# Fitting a minibinder to 5-formyltetrahydrofolate cyclo-ligase

An exposed strand, a patch of largely hydrophobic loop residues and the side of a helix make up the surface this minibinder covers on 5-formyltetrahydrofolate cyclo-ligase from Bacillota. All structures and binding effects described here are computed, and none is measured.

Target sequence: MERVTKPDIRLVKKELRDRMKELRRNLPPADKAAKDAAILNRVTALPEYQKARLLLTYVSTAIEVDTHALIARALADGKRVAVPYCIPGKTEMLFCQIGGMEDLSPGTFGVLEPNPELQPVLTDFSHSICILPGLSFDLQGYRLGYGKGYYDRFLSKYHGVNIGVCYNVCLKPLLPHGRYDKMVAILATEKFVKRFVPQPVRPNRNKPVRRRASRPEGDFHGRR

Starting binder, 63 residues: MEEIFLKGELLYGLENGKLVELYIDAYRKGNYIYFTYNGERWKKYTEDTDVDKILIDFSEFLD

Structure prediction before any mutation:
């Protein structure tokens, strides 16, 4: 049955979020573990990761790309690690430095959080990278989050390299996005890494055209 | 008549713990999209014209 009027963008986003959550809940545990390991390997192979002195990252839930192993790896690599504390009643997050997962306990939304009375709140994000959660990403670099606005607010002020992590099955060609939505600088999936050039704020409904100047010569090789 | 869909689209793969450049060309001839990737050439039947959907579908074959 076709609709006569334009779909409500909030309803489109809600349906998409519900779909992505279901896909993630249905990932077989062994497949999820393999995908999480492959994404970890790609993130830690980035020059941006290798040069960073500070990792800002979300603390993953069961349906998200795993960050527990990434946190342990970053600490073992000699980096500082900070994770968010969601301020009650606000859309603002604080990033608290942690020494390990033992510094965390269940908090807002059932997500493991630091205690800002025990873990130092960081305000200087020099030499950092930020790992972004998302239910979906598109190949323009836009992110579909949980709809609470925490990362959107943080990203309005964050100037370091942001890195989206996502399962390939959760990618979309085009996501609905607002005029002021922020793109990620880097997207990593279990299949590939893609880098994006920052772009100015764009009108709604525009689809970027992607072209490169390079032209490889055509050779035939057998399939592997 | 060929139609160029992607010219030198850059993704990164992972080989031996290091990111490596993957340049992807894709052009349409009839109902086939032809890919050139890492010196190898493939084709896929498709009626899709959305470049990003085609690239996502192709990426499932990357290691």
């Amino acid at each position: 049955m076709e609709r006569v009027t334009k779909p409500d963008i909030r309803l489109v986003k809600k349906e998409l979020r519900d779909r992505m959550k279901e896909l993630r809940r249905n990932l077989p545990p062994a497949d999820k573990a393999a995908k999480d390991a492959a994404i970890l390997n790609r993130v830690t192979a980035l020059p941006e990761y290798q040069k960073a002195r500070l990792l800002l990252t979300y603390v993953s839930t069961a349906i998200e790309v795993d960050t527990h192993a990434l946190i342990a790896r970053a600490l073992a690599d000699g980096k500082r690690v900070a994770v968010p504390y969601c301020i009650p009643g606000k859309t603002e997050m604080l990033f608290c430095q942690i020494g390990g997962m033992e510094d965390l306990s269940p908090g807002t939304f059932g997500v493991l959080e630091p205690n800002p009375e025990l873990q130092p709140v960081l305000t200087d994000f020099s030499h950092s990278i930020c790992i972004l959660p998302g239910l979906s990403f598109d190949l323009q670099g836009y992110r579909l989050g949980y709809g609470k606005g925490y990362y959107d607010r943080f990203l309005s002020k964050y100037h370091g390299v942001n890195i989206g992590v996502c399962y390939n099955v959760c990618l979309k060609p085009l996501l609905p996005h607002g005029r002021y939505d922020k793109m990620v600088a880097i997207l990593a999936t279990e299949k590939f890494v893609k880098r994006f050039v920052p772009q100015p704020v764009r009108p709604n409904r525009n689809k970027p055209v992607r072209r490169r100047a390079s032209r490889p010569e055509g050779d035939f090789h057998g399939r592997r | 008549m060929e139609e160029i869909f992607l010219k030198g689209e850059l993704l990164y793969g992972l080989e031996n713990g290091k990111l490596v450049e993957l340049y992807i060309d894709a052009y349409r001839k009839g109902n086939y999209i032809y890919f050139t990737y890492n010196g190898e050439r493939w084709k896929k039947y498709t009626e899709d014209t959305d470049v990003d959907k085609i690239l996502i579908d192709f990426s499932e074959f990357l290691d």

The binder's first strand pairs with the target at Val193, while its helix lies across target Leu139, Pro173 and Phe192. Each mutant is made from the running best, initially this starting design. Edited residues always belong to the binder.

## Leu6Lys, Asp25Gly and Asp63Thr

Leu6 and Asp25, in the first and second strands, have no stable target contact, while terminal Asp63 makes a backbone hydrogen bond with target Arg42. The mutant is expected to reduce affinity sharply, and no reliable binding arrangement emerges. Flexible glycine may weaken the sheet, though any of the edits could contribute.

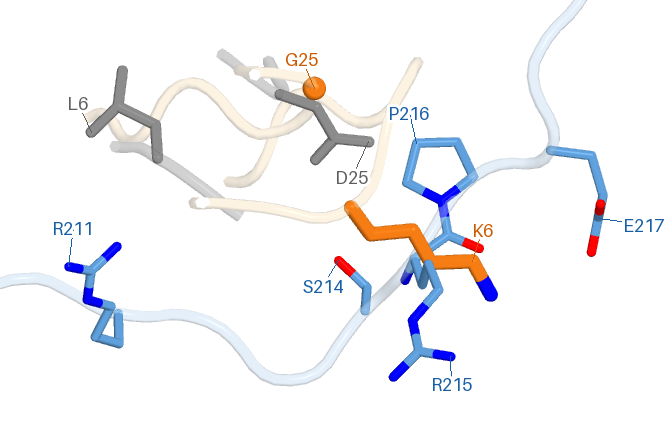
Asp25Gly and Leu6Lys overlaid on the earlier pose near target Arg211, Arg215 and Glu217, with old side chains gray, new ones orange and target residues blue. In every panel, a dashed line is a polar contact in that particular model; only those that persist from model to model count as bonds in the text.

## Asp52Tyr

Asp52, in the binder's helix, rests against target Leu139 and Pro173. Tyrosine is expected to enhance affinity, and this mutant becomes the running best. The ring keeps both partners as the binder shifts: its Phe35 reaches target Phe220, and its Trp42 and Lys43 reach target Gly218. The gain may come from covering the hydrophobic patch or from these new contacts with the target's tail.

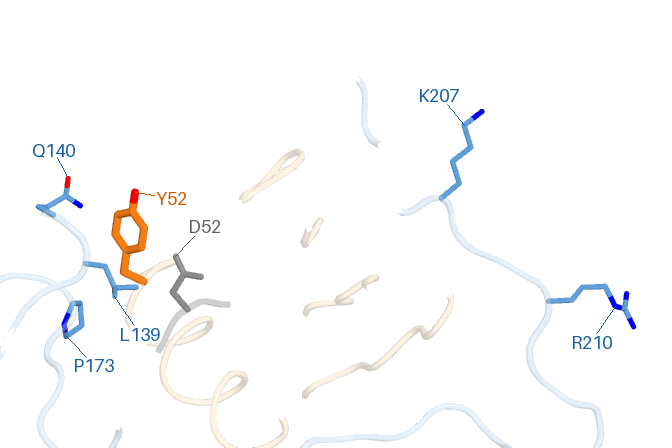
Asp52Tyr beside target Leu139, Gln140 and Pro173.

## Lys43His, Asp50Pro and Leu62His

Lys43, in the fourth strand, forms a salt bridge with target Glu217 and pairs backbones with Gly218. In the binder's loops, Asp50 touches target Pro173, and Leu62 meets target Lys191 and Phe192. Together the edits are expected to reduce affinity greatly. The binder's placement becomes uncertain, perhaps because histidine replaces neither lysine's charge nor leucine's greasy surface.

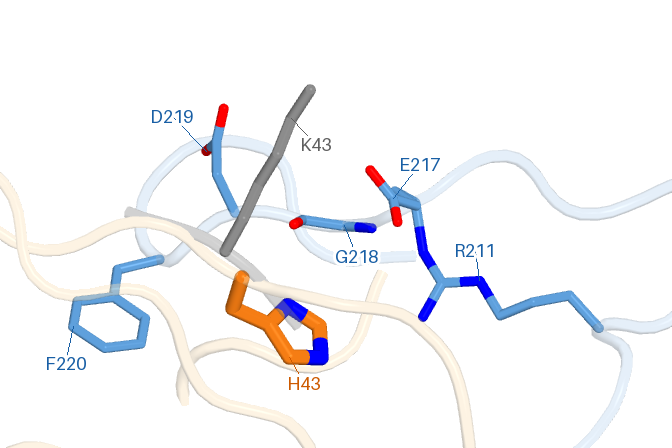
Lys43His on the earlier pose, near target Glu217 and Gly218.

## Leu10Gln, Lys43Ser and Ser59Gln

First-strand Leu10 grazes target Lys194 and Gln199, and Lys43 pairs with target Glu217. In the helix, Ser59 hydrogen-bonds to target Asn168 and touches Phe192. A large reduction in affinity is expected, with no dependable docking. Serine cannot keep the salt bridge, and glutamine may be too long for position 59.

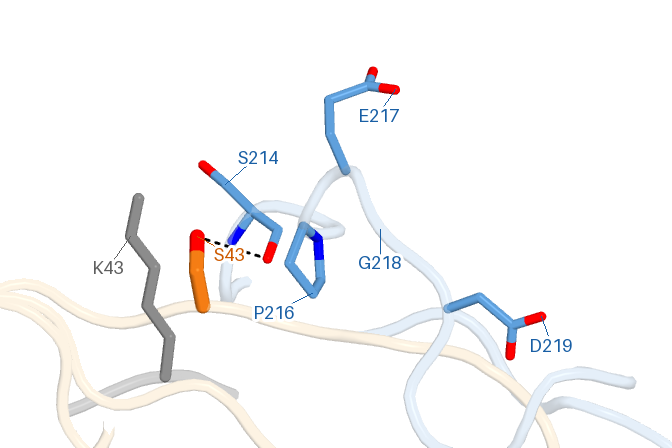
Lys43Ser with target Pro216, Glu217 and Gly218.

## Tyr23His, Trp42Ala and Leu62Lys

On the binder's sheet, Tyr23 lies against target Arg202 and Arg205, and Trp42 against target Arg215 and Gly218. Leu62 meets target Lys191 and Phe192. This combination is expected to reduce affinity substantially. The binder sits differently, and none of the new residues holds a contact, plausibly because so much nonpolar surface is gone.

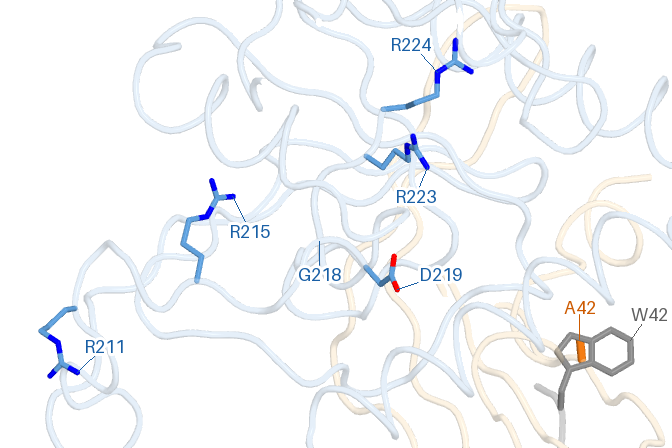
Trp42Ala near target Arg215 and Gly218.

## Leu19Trp, Arg41Trp and Glu60Phe

Second-strand Leu19 touches target Ala45 and Leu46, and fourth-strand Arg41 forms a salt bridge with target Glu217. Helical Glu60 hydrogen-bonds to target Asn168 and Lys191, close to the like charge of Glu190. The edits are expected to reduce affinity severely. No convincing complex forms, suggesting that the bulky rings crowd the interface or displace useful polar contacts.

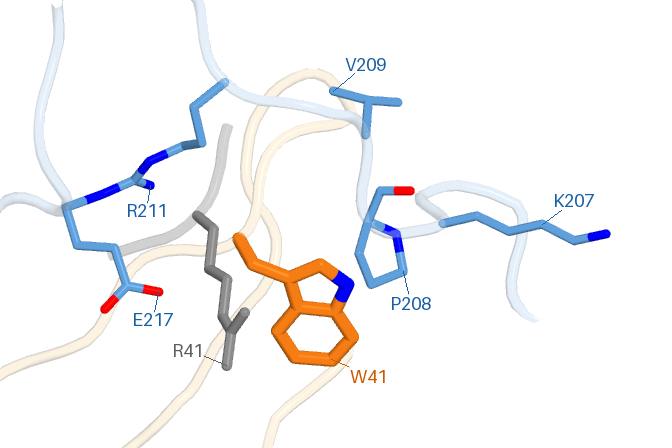
Arg41Trp on the earlier pose, near target Arg211 and Glu217.

## Gly8Arg, Thr36Val and Tyr52Asp

Gly8 and Thr36, in the first and third strands, lack stable target contacts. Tyr52, which here reverts to aspartate, touches target Leu139 and Pro173. The mutant is expected to enhance affinity and becomes the running best.

In a shifted pose, Asp52 keeps those partners, Val36 brushes target Arg215 and Arg8 has no lasting contact. Only Gly8Arg and Thr36Val now differ from the start, so this pair helps without the tyrosine. Both may steady the sheet, since valine suits strands and glycine often destabilizes them.

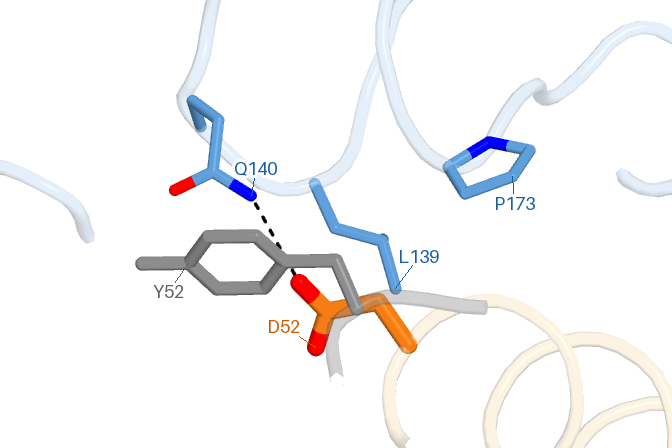
Tyr52Asp beside target Leu139, Gln140 and Pro173.

## Tyr34Asn, Ser59Asp and Phe61Trp

Third-strand Tyr34 grazes target Glu217, Ser59 meets target Asn168 and Phe192, and helical Phe61 has no regular target partner. Expected affinity is greatly reduced, and the binder finds no clear position. Putting a charge against Phe192 could be costly, and the other edits might disturb the fold.

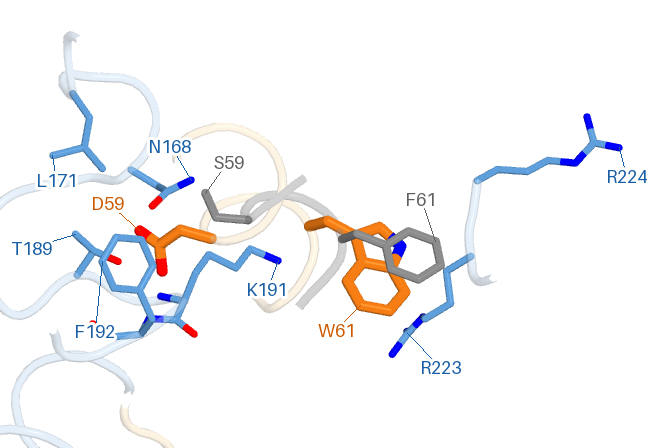
Ser59Asp and Phe61Trp on the earlier pose, near target Asn168, Lys191 and Phe192.

## Tyr12Glu, Trp42Tyr and Glu60Asp

First-strand Tyr12 pairs backbones with target Val193 and lies against it and Arg195. Trp42 now lacks a stable contact, while Glu60 bonds to target Asn168 and Lys191. These edits are expected to reduce affinity.

The binder shifts, and Glu12 keeps the old contacts while adding a salt bridge to target Arg195. Tyr42 skims the target's tail. Asp60 retains its hydrogen bonds but loses packing against target Asn168, so the smaller side chains may cost more than the new charge pair returns.

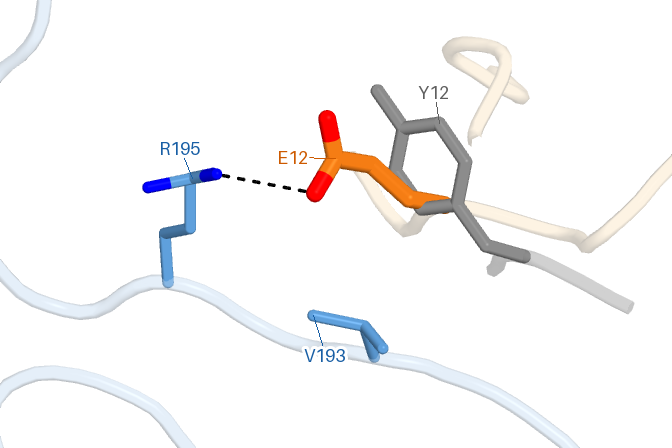
Tyr12Glu with target Val193 and Arg195.

## Glu40Lys, Thr49Lys and Ser59Thr

Neither fourth-strand Glu40 nor loop residue Thr49 consistently touches the target, whereas Ser59 meets target Asn168 and Phe192. Enhanced affinity is expected, and all three edits join the running best.

Thr59 preserves serine's contacts, the lysines remain free of the target, and a shift brings binder Leu19 against target Val193. Threonine keeps the hydroxyl and adds a methyl that may improve packing, but its contribution cannot be separated from that of the lysines.

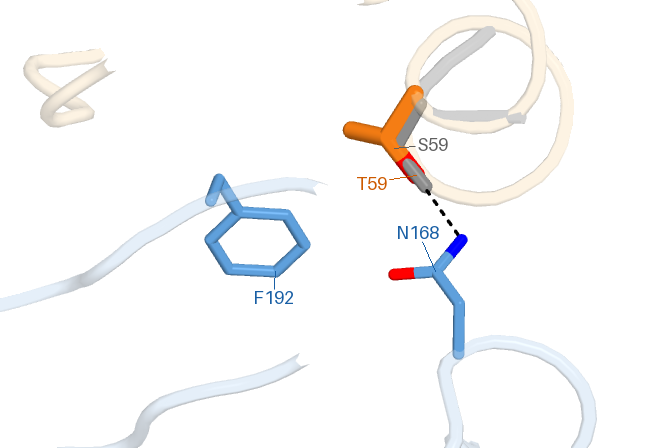
Ser59Thr beside target Asn168 and Phe192, with the old binder overlaid on the new pose.

## Tyr12Leu

Tyr12 links backbones with target Val193 and lies along Arg195. This single edit is expected to reduce affinity sharply, leaving no reliable pose. Since glutamate keeps the strand pairing in an earlier mutant, a ring is not essential for docking. Leucine may instead lack the reach and polar tip that suit the target's arginine.

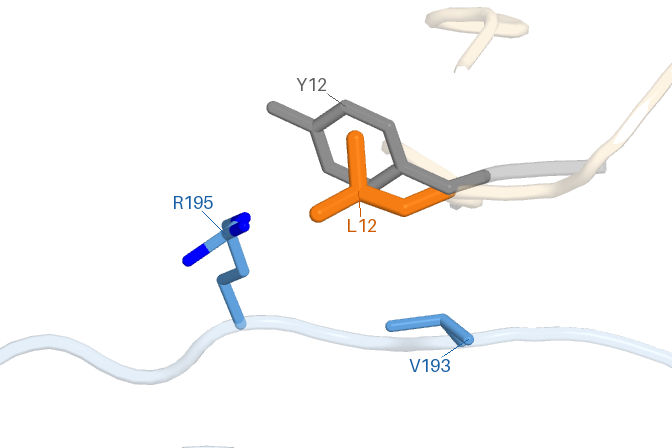
Tyr12Leu on the earlier pose, beside target Val193 and Arg195.

## Leu10Lys

Leu10 makes only glancing contact with target Lys194. Lysine here is expected to reduce affinity. The pose shifts and the contact stays marginal, so it explains little, though repulsion between the lysines is possible.

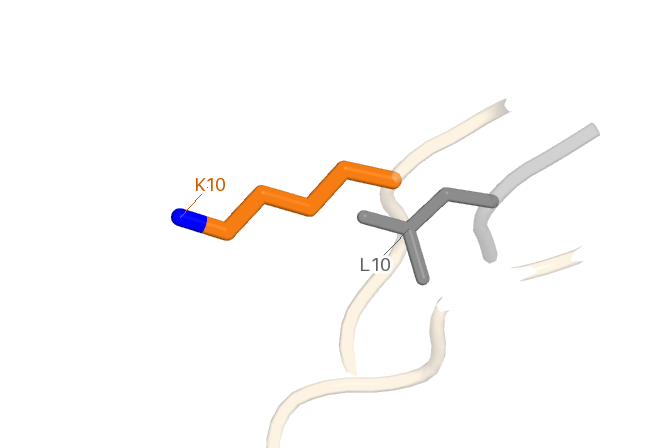
Leu10Lys, with no target residue near enough to draw.

## Glu9Trp, Tyr34Phe and Lys53Leu

First-strand Glu9 forms a salt bridge with target Lys194, helical Lys53 touches target Pro173, and Tyr34 now has no steady partner. The mutant is expected to reduce affinity considerably. The binder adopts another pose in which none of the new residues holds the target. Losing the salt bridge is one plausible cause.

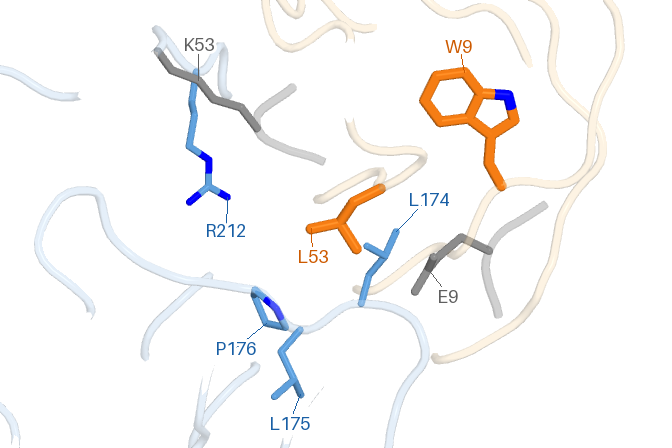
Lys53Leu and Glu9Trp near target Leu174, Pro176 and Arg212, with the old binder overlaid on the new pose.

## Asn38Glu, Leu55Ile and Asp63Pro

Helical Leu55 rests on target Leu139, while loop residues Asn38 and Asp63 have no stable contact in the running best. A steep reduction in affinity is expected, and docking becomes uncertain. Isoleucine branches nearer the backbone and may fit the helix less well, although the loop edits could also matter.

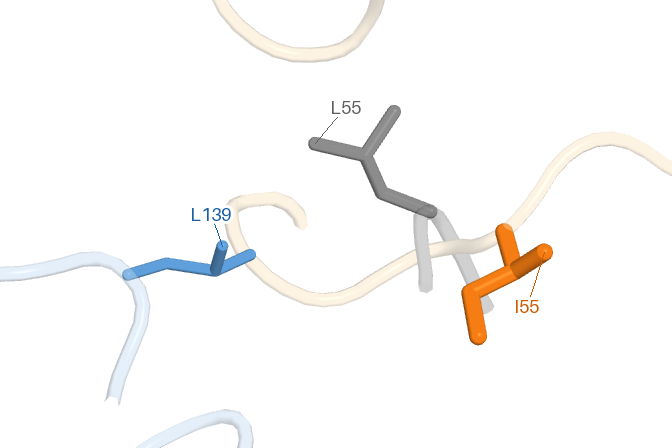
Leu55Ile on the earlier pose, beside target Leu139.

## Glu9Asp, Tyr23His and Ile56Val

Glu9 pairs with target Lys194, and Tyr23 now lacks a regular contact. Helical Ile56 nestles among target Leu139, Leu171, Lys172 and Pro173. The edits are expected to reduce affinity greatly.

Asp9 only grazes the lysine, His23 stays unengaged and Val56 loses target Lys172. As the binder shifts, its Asp50 and Asp52 also lose contacts with the loop patch. Shortened side chains at 9 and 56 probably reach their partners less well.

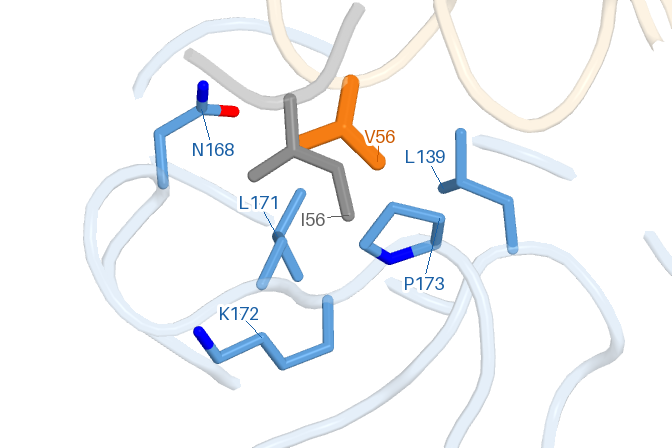
Ile56Val among target Leu139, Leu171, Lys172 and Pro173.

## Glu21Phe

Glu21 sits in the second strand without a persistent target contact. Phenylalanine is expected to reduce affinity severely, and no trustworthy complex results. Direct contacts do not explain this, though the glutamate may support the binder's own fold.

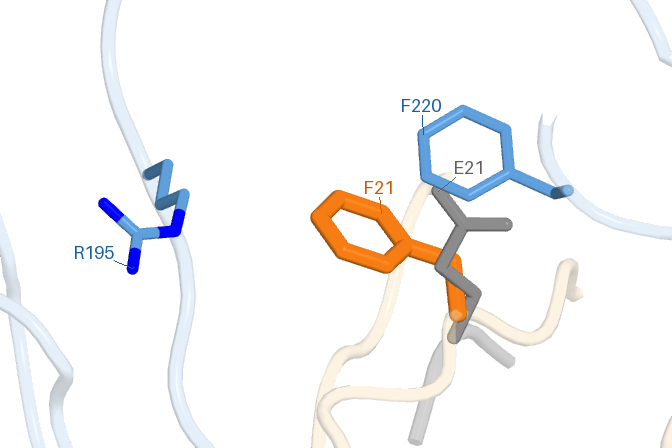
Glu21Phe on the earlier pose, near target Arg195 and Phe220.

## Leu19Val, Ile56Val and Glu60Leu

Leu19 touches target Ala45, Leu46 and Val193, Ile56 fills the loop patch, and Glu60 bonds to target Asn168 and Lys191. This mutant is expected to reduce affinity substantially.

Val19 retains only target Ala45, and Leu60 touches target Asn168 and Arg223 but loses the hydrogen bond to the asparagine. Val56 keeps its partners, although binder Asp50 and Asp52 leave the patch. Fresh contacts with the target's tail apparently fail to offset these losses.

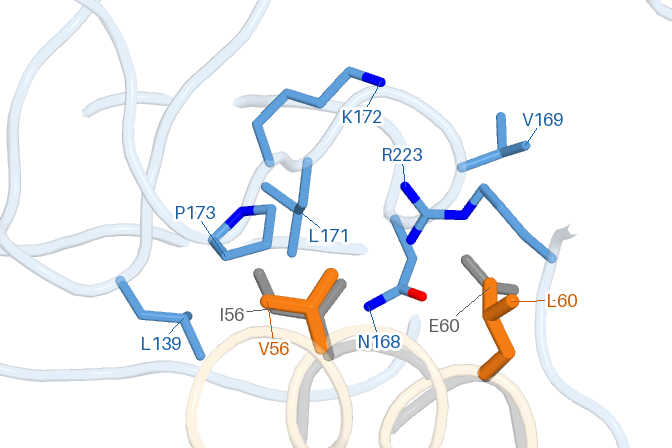
Ile56Val and Glu60Leu near target Leu139, Asn168 and Pro173, with the old binder overlaid on the new pose.

## What this target wants from a binder

The overall best carries Gly8Arg, Thr36Val, Glu40Lys, Thr49Lys and Ser59Thr, which together are expected to enhance affinity greatly over the start. Its interface is confidently predicted, and of the edited residues only Thr59 is a main contact.

Final sequence: MEEIFLKRELLYGLENGKLVELYIDAYRKGNYIYFVYNGKRWKKYTEDKDVDKILIDFTEFLD

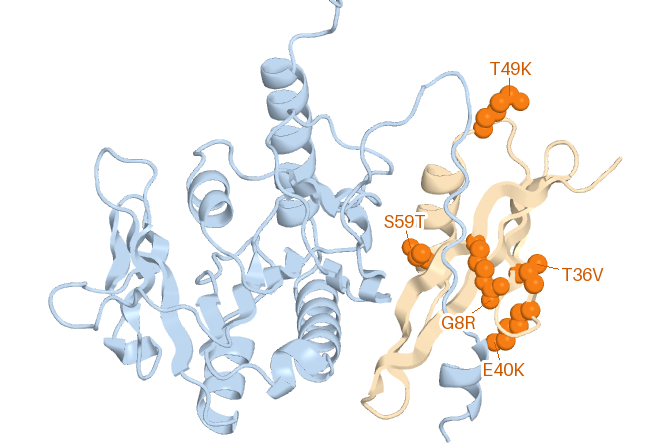
The final complex, with the target pale blue, the binder pale orange and side chains that differ from the start as orange spheres.

Along the target's strand, the predictions favor tyrosine at binder position 12, against target Val193 and Arg195, and a glutamate at 9 long enough to reach target Lys194. Binder leucines at 11, 14 and 19 cover target Phe192 and the nearby helix.

In the binder's helix, they favor Leu55 and Ile56 on the hydrophobic patch around target Leu139, with a small hydroxyl side chain at 59 and glutamate at 60 bonding to target Asn168. Binder Leu62 adds a backbone hydrogen bond with target Lys191, and position 52 accepts aspartate or tyrosine.

The clearest edits to avoid are Tyr12Leu, Glu21Phe and, less severely, Leu10Lys, each predicted to weaken binding on its own. Combined edits also argue, less directly, against shortening residues 9, 19, 56 or 60, or placing glutamine or aspartate at 59. Contacts with the target's tail come and go, so the predictions favor building on its strand and loop patch.